Computed nanobody designs against a lipocalin-like protein from Flavobacteriaceae

The target is a lipocalin-like domain-containing protein from Flavobacteriaceae; the sequence shown may be one domain of it. Lipocalins are typically small β-barrel proteins, many of which carry greasy molecules.

Target sequence: MKTILLFFSFFLIVSCNSNDDDNGTPQEQHEIMATWNLTRFERGFAQPYQYVDEITWEINPDNTINVNIVDGTEVSNEMPLNISGSYNFTMSDIENELLIDDIIYKFQLSNTGEYLLIEDEIGFDADGMLLLFEKIE

The site combines strand residues, among them R40, L117, L130 and L132, with loop residues such as T25, Q27, S110, N111 and D125. It therefore offers a greasy patch edged by polar and charged groups.

The binder is a nanobody, numbered sequentially along its chain.

Starting sequence: EVQLLESGGGLVQPGGSLRLSCAASGRISSSSSLAWFRQAPGKERELVSEIIGSVPIEYADSVKGRFTISRDNSKNTLYLQMNSLKPEDTAVYYCNAVVRGRGSIYNYWGQGTLVTVSS

The two are predicted to dock like this:
């Protein structure tokens, strides 16, 4: 845990990957490309929706997000990607910005990389919405 | 560039409370990750709590239920309310901000504030 945080938090410094064994890792696969379990949806002052293992997003290197929602889950009509299925996304040149079906979202990873926050372009502070995810291991 | 300054540490008896503050110079996005870490003598620095936006997302198991992280964006300040303090909470507490820019990640640390819990 701390070791990973140190490498990523301190010098990654990386942006150019000094791991010099060559090839800086391919994947330059952004850390958000993983499977995520939605734990919380909030908008403005409305009561938040909280979830446990009912909604997942698989964010893939082929530029898709596969959303699975367990049948019977209560899902707000205001929540993004509120129907199971596959959605297209693009990583913007602007850091921390993600376009899903051409709609702009901002995102933030936690210090450990285990949590992902996604906000709409308005931002939660301005009465927009947020989604909070936990990484599935 | 961001500078972080912690305050609010001090000496307190077991069972007491303290509130730490971390003032930031410079604007920090409401979506930035802010955290408290602590380092006890002879130990490695450990995550105490983390907040993204206005949403607390992590607490160390040893502080759950006793510590509360919060943030006031209008004052550009991060807080840690520490209740029911124990001698094991004695440490230097550090404020941390992770700010993502274009193509870069910037990790800022404060100088730390000492909390001593002792009878």

In the starting model, binder S30 and S31 in CDR1 H-bond to target D125 and E119. In CDR2, E50 packs on S110 and N111 and H-bonds to N111, I52 packs on L117, and I57 packs on S110 and Y115. Structures and binding effects alike are computed by a model, not measured. Each design is compared with the parent sequence, meaning the best design so far.

1. Design 1 carries G53→A, in CDR2. The edit appears to impair predicted binding to the target, so the parent sequence stays. G53 has no steady target contact in the parent, and with A53 the model no longer settles on a trustworthy pose. The contacts do not explain the loss.

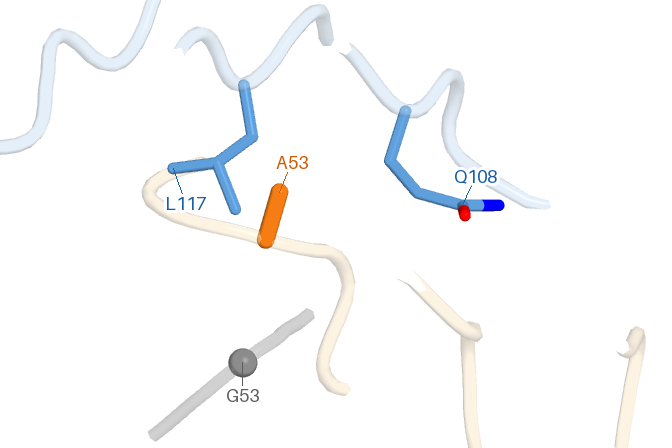
Close-up of G53→A laid onto the earlier pose, with the old side chain in gray, the new one in orange and target residues Q108 and L117 in blue. In every panel, a dashed line is a polar contact in that particular model; the discussion ignores those that don't recur across predictions.

2. Design 2 combines S33→G in CDR1 with V55→L + E58→D in CDR2. With these edits, predicted binding comes out weaker than for the parent sequence, which is kept. In the parent, S33 lightly touches Q108 and N111, V55 touches R40 and L132, and E58 touches T112 and Y115. The new pose is too uncertain to compare, and nothing separates the three edits.

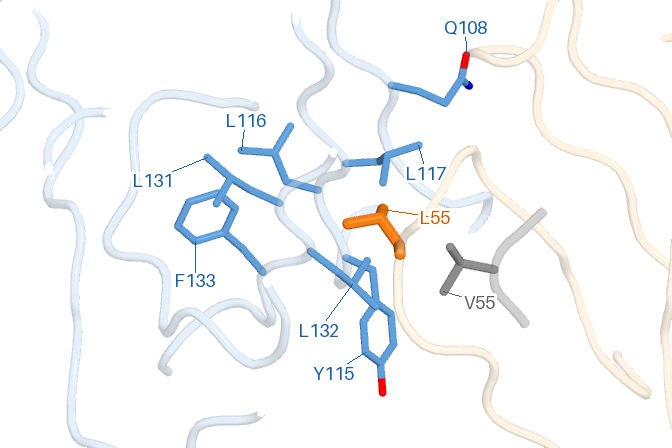
Close-up of V55→L laid onto the earlier pose, with target residues including Y115, L117 and L132.

3. Design 3 carries G53→T, again in CDR2. It seems that this variant binds the target less strongly than the parent sequence, by the model's estimate, and it is set aside. As with alanine, a position without steady contacts gives way to an unreliable pose. Glycine's lack of a side chain may matter here, but the contacts cannot show it.

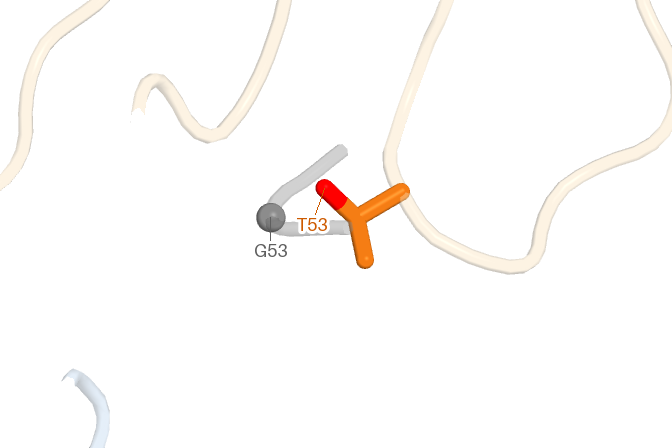
Close-up of G53→T, with no target residue close enough to be drawn.

4. Design 4 carries R102→D, in CDR3. Here the edit keeps predicted binding steady, and the parent sequence stays. Neither R102 nor D102 makes a steady target contact, although the pose shifts. Even a reversal of charge may matter little where the side chain has no partner.

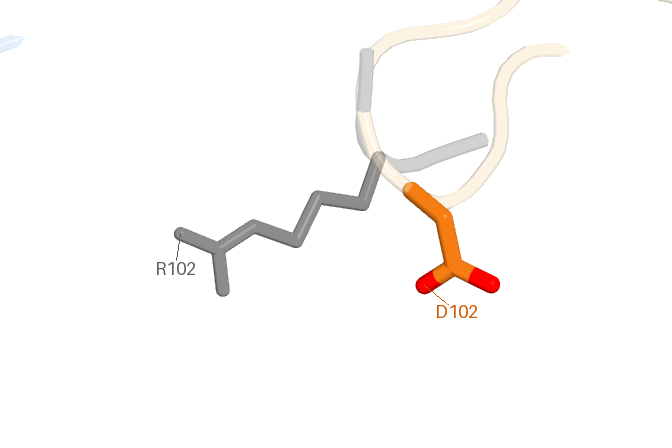
Close-up of R102→D, the old binder laid onto the new pose, with no target residue close enough to be drawn.

5. Design 5 carries G101→V, in CDR3. With the edit in place, predicted binding is about the same as for the parent sequence, which is retained. G101 has no steady contact, whereas V101 packs on E95. The pose shifts: S33 gains packing on S110 and an H-bond to the backbone of N111, and the G53 backbone H-bonds to Q108. In exchange, S30, S31 and E50 lose H-bonds to D125, E119 and N111. These changes may roughly cancel.

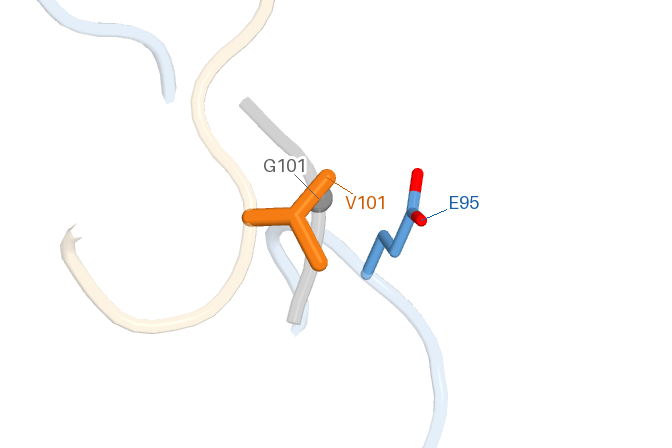
Close-up of G101→V, the old binder laid onto the new pose, with target residue E95.

6. Design 6 carries I52→D, in CDR2. The edit appears to impair predicted binding to the target, and the parent sequence is unchanged. I52 packs on L117; with D52 no dependable pose emerges. The likely reason is that a negative charge is a poor substitute for a greasy side chain beside leucine.

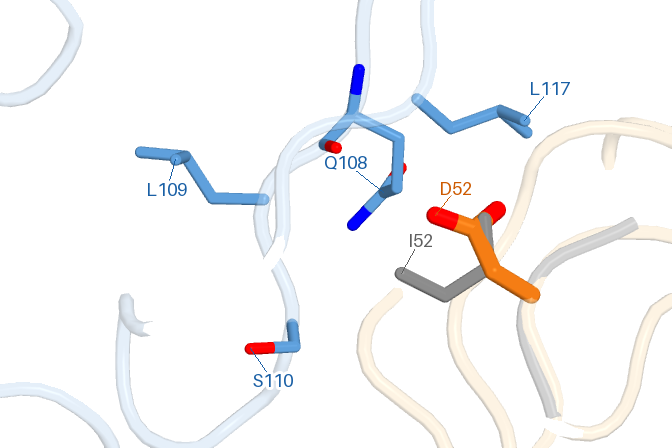
Close-up of I52→D laid onto the earlier pose, with target residues Q108, L109, S110 and L117.

7. Design 7 carries G103→H, in CDR3. With this edit, predicted binding comes out about equal to the parent sequence, which remains in place. G103 lightly touches E95, while H103 lightly touches E28 in a shifted pose. Elsewhere, S54 now H-bonds to D125, binder N96 to N111, and R100 forms a salt bridge with E31. The H-bonds from S30 to D125, S31 to E119 and E50 to N111 disappear, so one polar set may simply replace another.

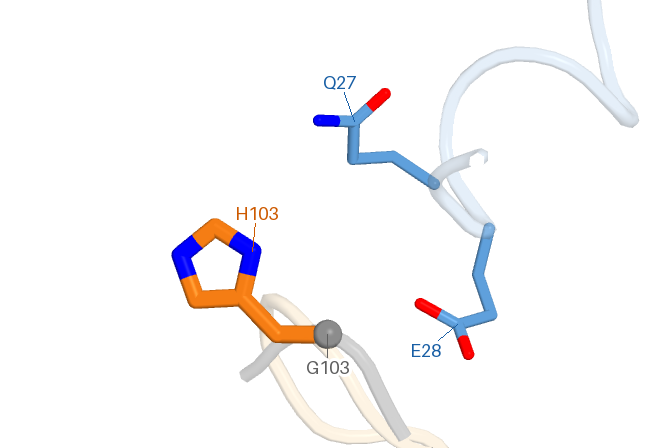
Close-up of G103→H, the old binder laid onto the new pose, with target residues Q27 and E28.

8. Design 8 carries S54→I, in CDR2. It seems that the variant binds the target about as strongly as the parent sequence in the model, and the parent is kept. S54 has no steady contact, but I54 packs on R40, L130 and L132, a sensible place for a greasy side chain. The pose shifts, with V55 and P56 now packing on Y115 and E58 H-bonding to T112. E50 loses its packing on S110 and I57 its packing on Y115, which may offset the gains.

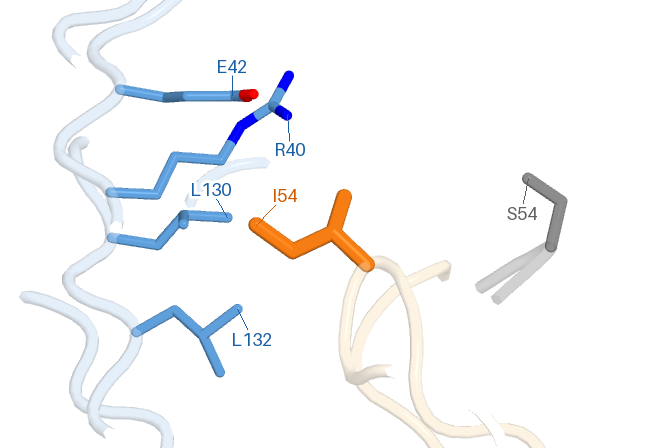
Close-up of S54→I, the old binder laid onto the new pose, with target residues R40, E42, L130 and L132.

9. Design 9 carries R102→K, in CDR3. Here the edit keeps predicted binding steady, and the parent sequence stays. Neither side chain has a steady partner on the target. In the shifted pose, S54 H-bonds to D125 and R100 forms a salt bridge with E31, while S30 and S31 lose their H-bonds to D125 and E119. Together with aspartate's result, this suggests that charge at 102 matters little in this setting.

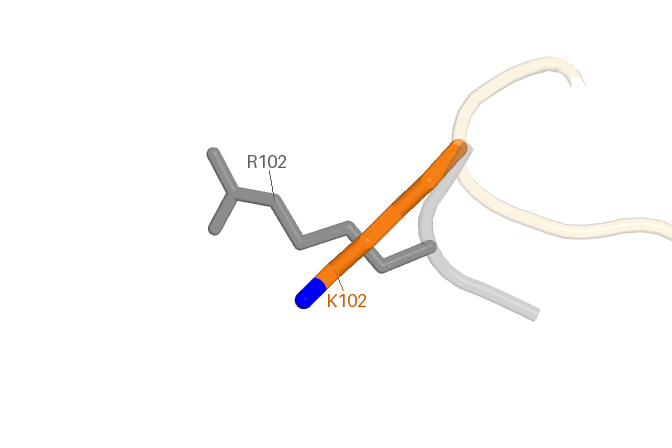
Close-up of R102→K, the old binder laid onto the new pose, with no target residue close enough to be drawn.

10. Design 10 carries N107→Y, near the end of CDR3. With the edit in place, predicted binding is about the same as for the parent sequence, which is not replaced. The pose shifts, yet neither N107 nor Y107 holds a steady target contact. The larger aromatic ring finds no lasting partner, which may be why little changes.

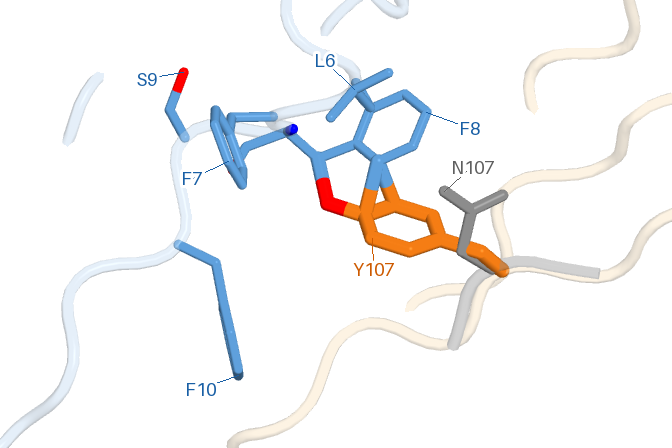
Close-up of N107→Y, with target residues L6, F7, F8, S9 and F10.

11. Design 11 combines A35→D in CDR1, V55→A in CDR2 and R100→H in CDR3. Together the edits appear to have no effect on predicted binding to the target, and the parent sequence stays. Residue 35 lightly touches N111 before and after. A55 packs on Y115 and L132, while H100 packs on Q108 and H-bonds to E119. The shifted pose also adds H-bonds from S33 to Q108 and S54 to E42, and moves packing on Y115 from I57 to P56. The separate effects remain unknown.

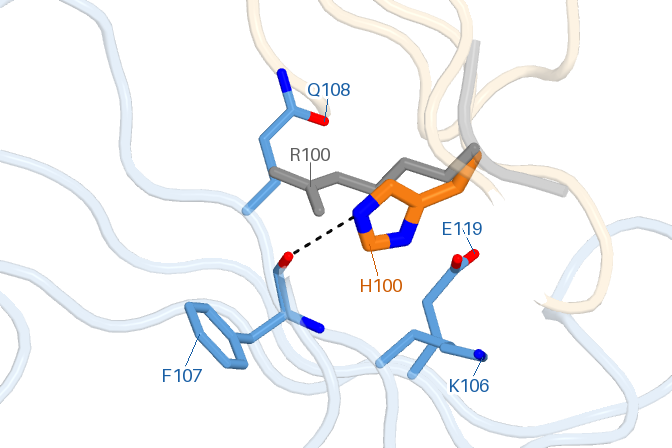
Close-up of R100→H, the old binder laid onto the new pose, with target residues K106, F107, Q108 and E119.

12. Design 12 combines S33→P in CDR1, I57→V in CDR2 and S104→G in CDR3. With these edits, predicted binding comes out far stronger than for the parent sequence, and this design becomes the new parent. P33 packs on S110 and L117, V57 keeps packing on Y115 and adds a backbone H-bond to it, and G104 lightly touches I94. In the shifted pose, S31 packs on F124 and I52 on Y115 and L132, while E50 loses its contacts with S110 and its side-chain H-bond to and packing on N111. The added nonpolar packing may outweigh that loss, but no single edit can claim the gain.

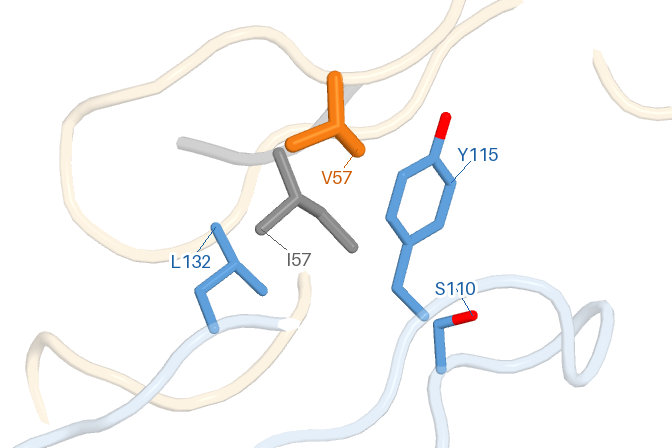
Close-up of I57→V, with target residues S110, Y115 and L132.

13. Design 13 combines S30→D in CDR1 with N96→L + Y108→S in CDR3. It seems that this variant binds the target far less strongly than the parent sequence, as modelled, and the parent is kept. In the parent, S30 H-bonds to D125 through both backbone and side chain, binder N96 H-bonds to N111, and Y108 H-bonds to D22 and packs on D22 and G24. No reliable pose replaces these. An acid at 30 would probably be repelled by D125, though the edits cannot be judged separately.

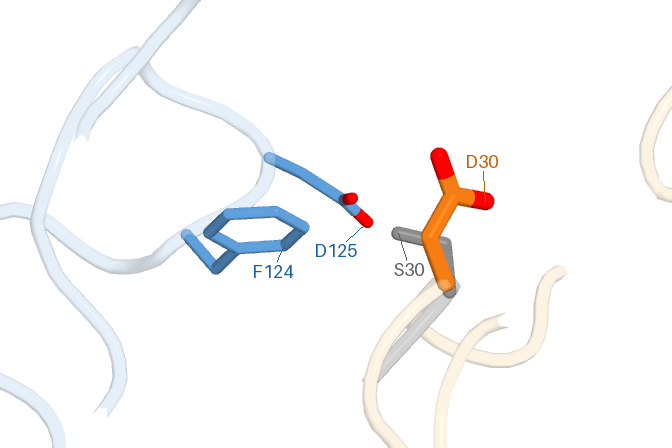
Close-up of S30→D laid onto the earlier pose, with target residues F124 and D125.

14. Design 14 carries N107→S, in CDR3. Here the edit raises predicted binding, and the design becomes the parent sequence. N107 shares a backbone-backbone H-bond with T25 and also H-bonds to N111; S107 keeps only the first. E50 regains its packing on S110 and N111 and its side-chain H-bond to N111, while P33 loses packing on S110 and L117, and I52 on Y115. The smaller serine may leave N111 freer to meet E50.

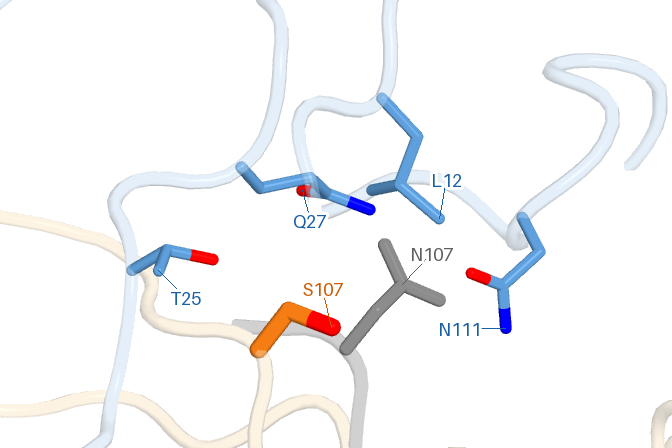
Close-up of N107→S, with target residues L12, T25, Q27 and N111.

15. Design 15 carries V98→N, in CDR3. With the edit in place, predicted binding to the target is stronger than for the parent sequence, and the edit is carried forward. Both side chains pack on Q27, and the backbone H-bond to Q108 persists. N98 adds an H-bond to N111, and E58 now packs on T112. A polar side chain probably suits this polar neighborhood better than valine.

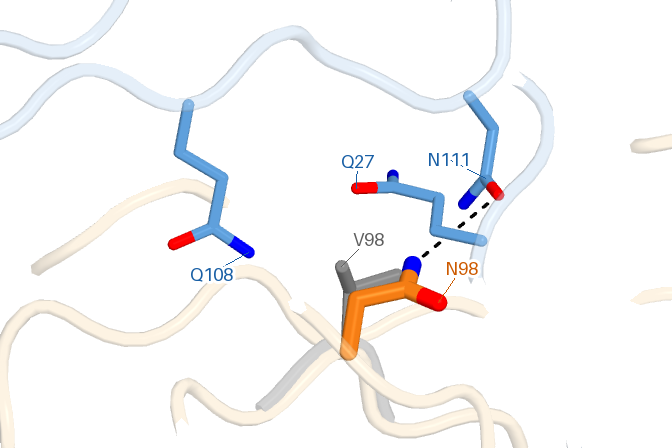
Close-up of V98→N, with target residues Q27, Q108 and N111.

16. Design 16 combines P33→A in CDR1 with N96→D + I105→V in CDR3. The edits appear to impair predicted binding to the target, so the parent sequence stays. P33 packs on Q108, but A33 only grazes it. D96 keeps the H-bond to N111, and V105 keeps its backbone-backbone H-bond with Q27 and its packing on Q27 and Q108. I52 gains packing on S110, while N98 exchanges its H-bond to N111 for one to Q27. Alanine's smaller surface may contribute, but the edits are not separated.

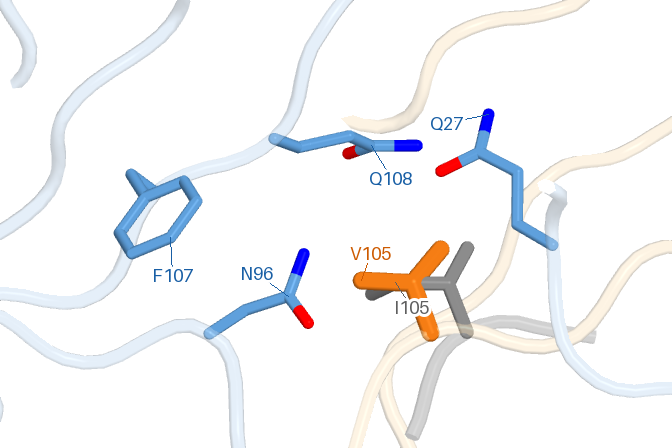
Close-up of I105→V, with target residues Q27, N96, F107 and Q108.

17. Design 17 carries N96→T, in CDR3. With this edit, predicted binding comes out weaker than for the parent sequence, which is retained. Binder N96 H-bonds to N111, whereas T96 has no steady target contact. The pose shifts and I52 gains packing on S110. Losing the polar link to N111 is a likely reason for the decline.

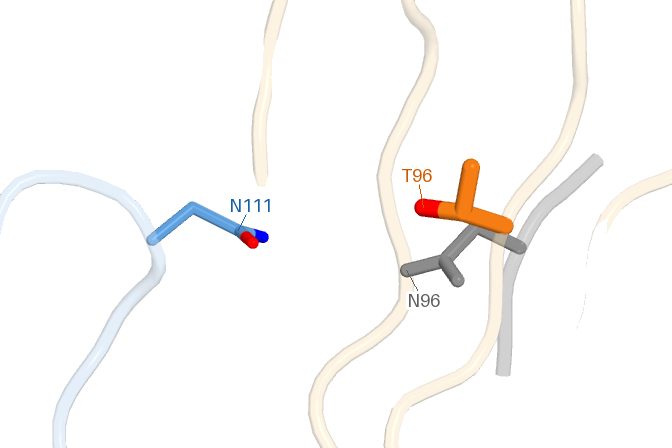
Close-up of N96→T, with target residue N111.

18. Design 18 combines I52→R in CDR2 with G104→L + S107→D in CDR3. It seems that this variant binds the target far less strongly than the parent sequence, on the model's prediction, and it is not carried forward. I52 packs on L117 and L132, G104 lightly touches I94 and E95, and S107 shares a backbone-backbone H-bond with T25. No dependable pose remains. A charged arginine is probably a poor fit beside those leucines, but the other edits may also contribute.

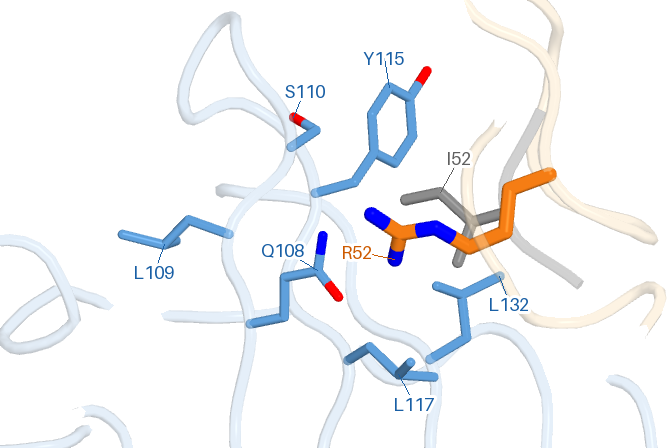
Close-up of I52→R, with target residues Q108, L109, S110, Y115, L117 and L132.

Design 15 is the best overall. It carries S33→P + I57→V + V98→N + S104→G + N107→S, and its predicted binding is far stronger than that of the starting sequence.

Final sequence: EVQLLESGGGLVQPGGSLRLSCAASGRISSSSPLAWFRQAPGKERELVSEIIGSVPVEYADSVKGRFTISRDNSKNTLYLQMNSLKPEDTAVYYCNANVRGRGGIYSYWGQGTLVTVSS

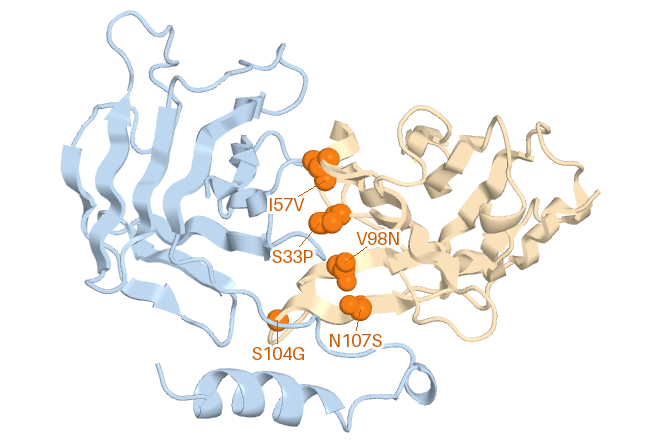
The whole final complex, with the target in pale blue, the binder in pale orange and the side chains that differ from the start as orange spheres.

What this target wants, as far as the predictions favor anything, is a greasy center with a polar rim. I52 supplies the center, packing on L117 and L132. Aspartate there weakens predicted binding on its own, and arginine does so alongside other edits, so charge is best avoided. V55 and V57 add nonpolar contacts with L132 and Y115.

N111 is the polar hub, met by E50, N96 and N98. Asparagine is favored at 98 over valine and at 96 over threonine. At 107, small serine improves on asparagine; aspartate appears only in a losing combination. S30 and S31 suit D125 and E119 as small polar residues, and an acid at 30 looks risky, though it is tested only with other edits. I105, Y106 and Y108 extend the contact along Q27 and the loop from N23 to P26.

G53 is best left alone, since both replacements lower predicted binding for reasons the contacts do not reveal. Positions 101, 102 and 103 tolerate the edits tried in the starting background, but offer no predicted gain. P33, V57 and G104 arrive together, so their individual worth remains open.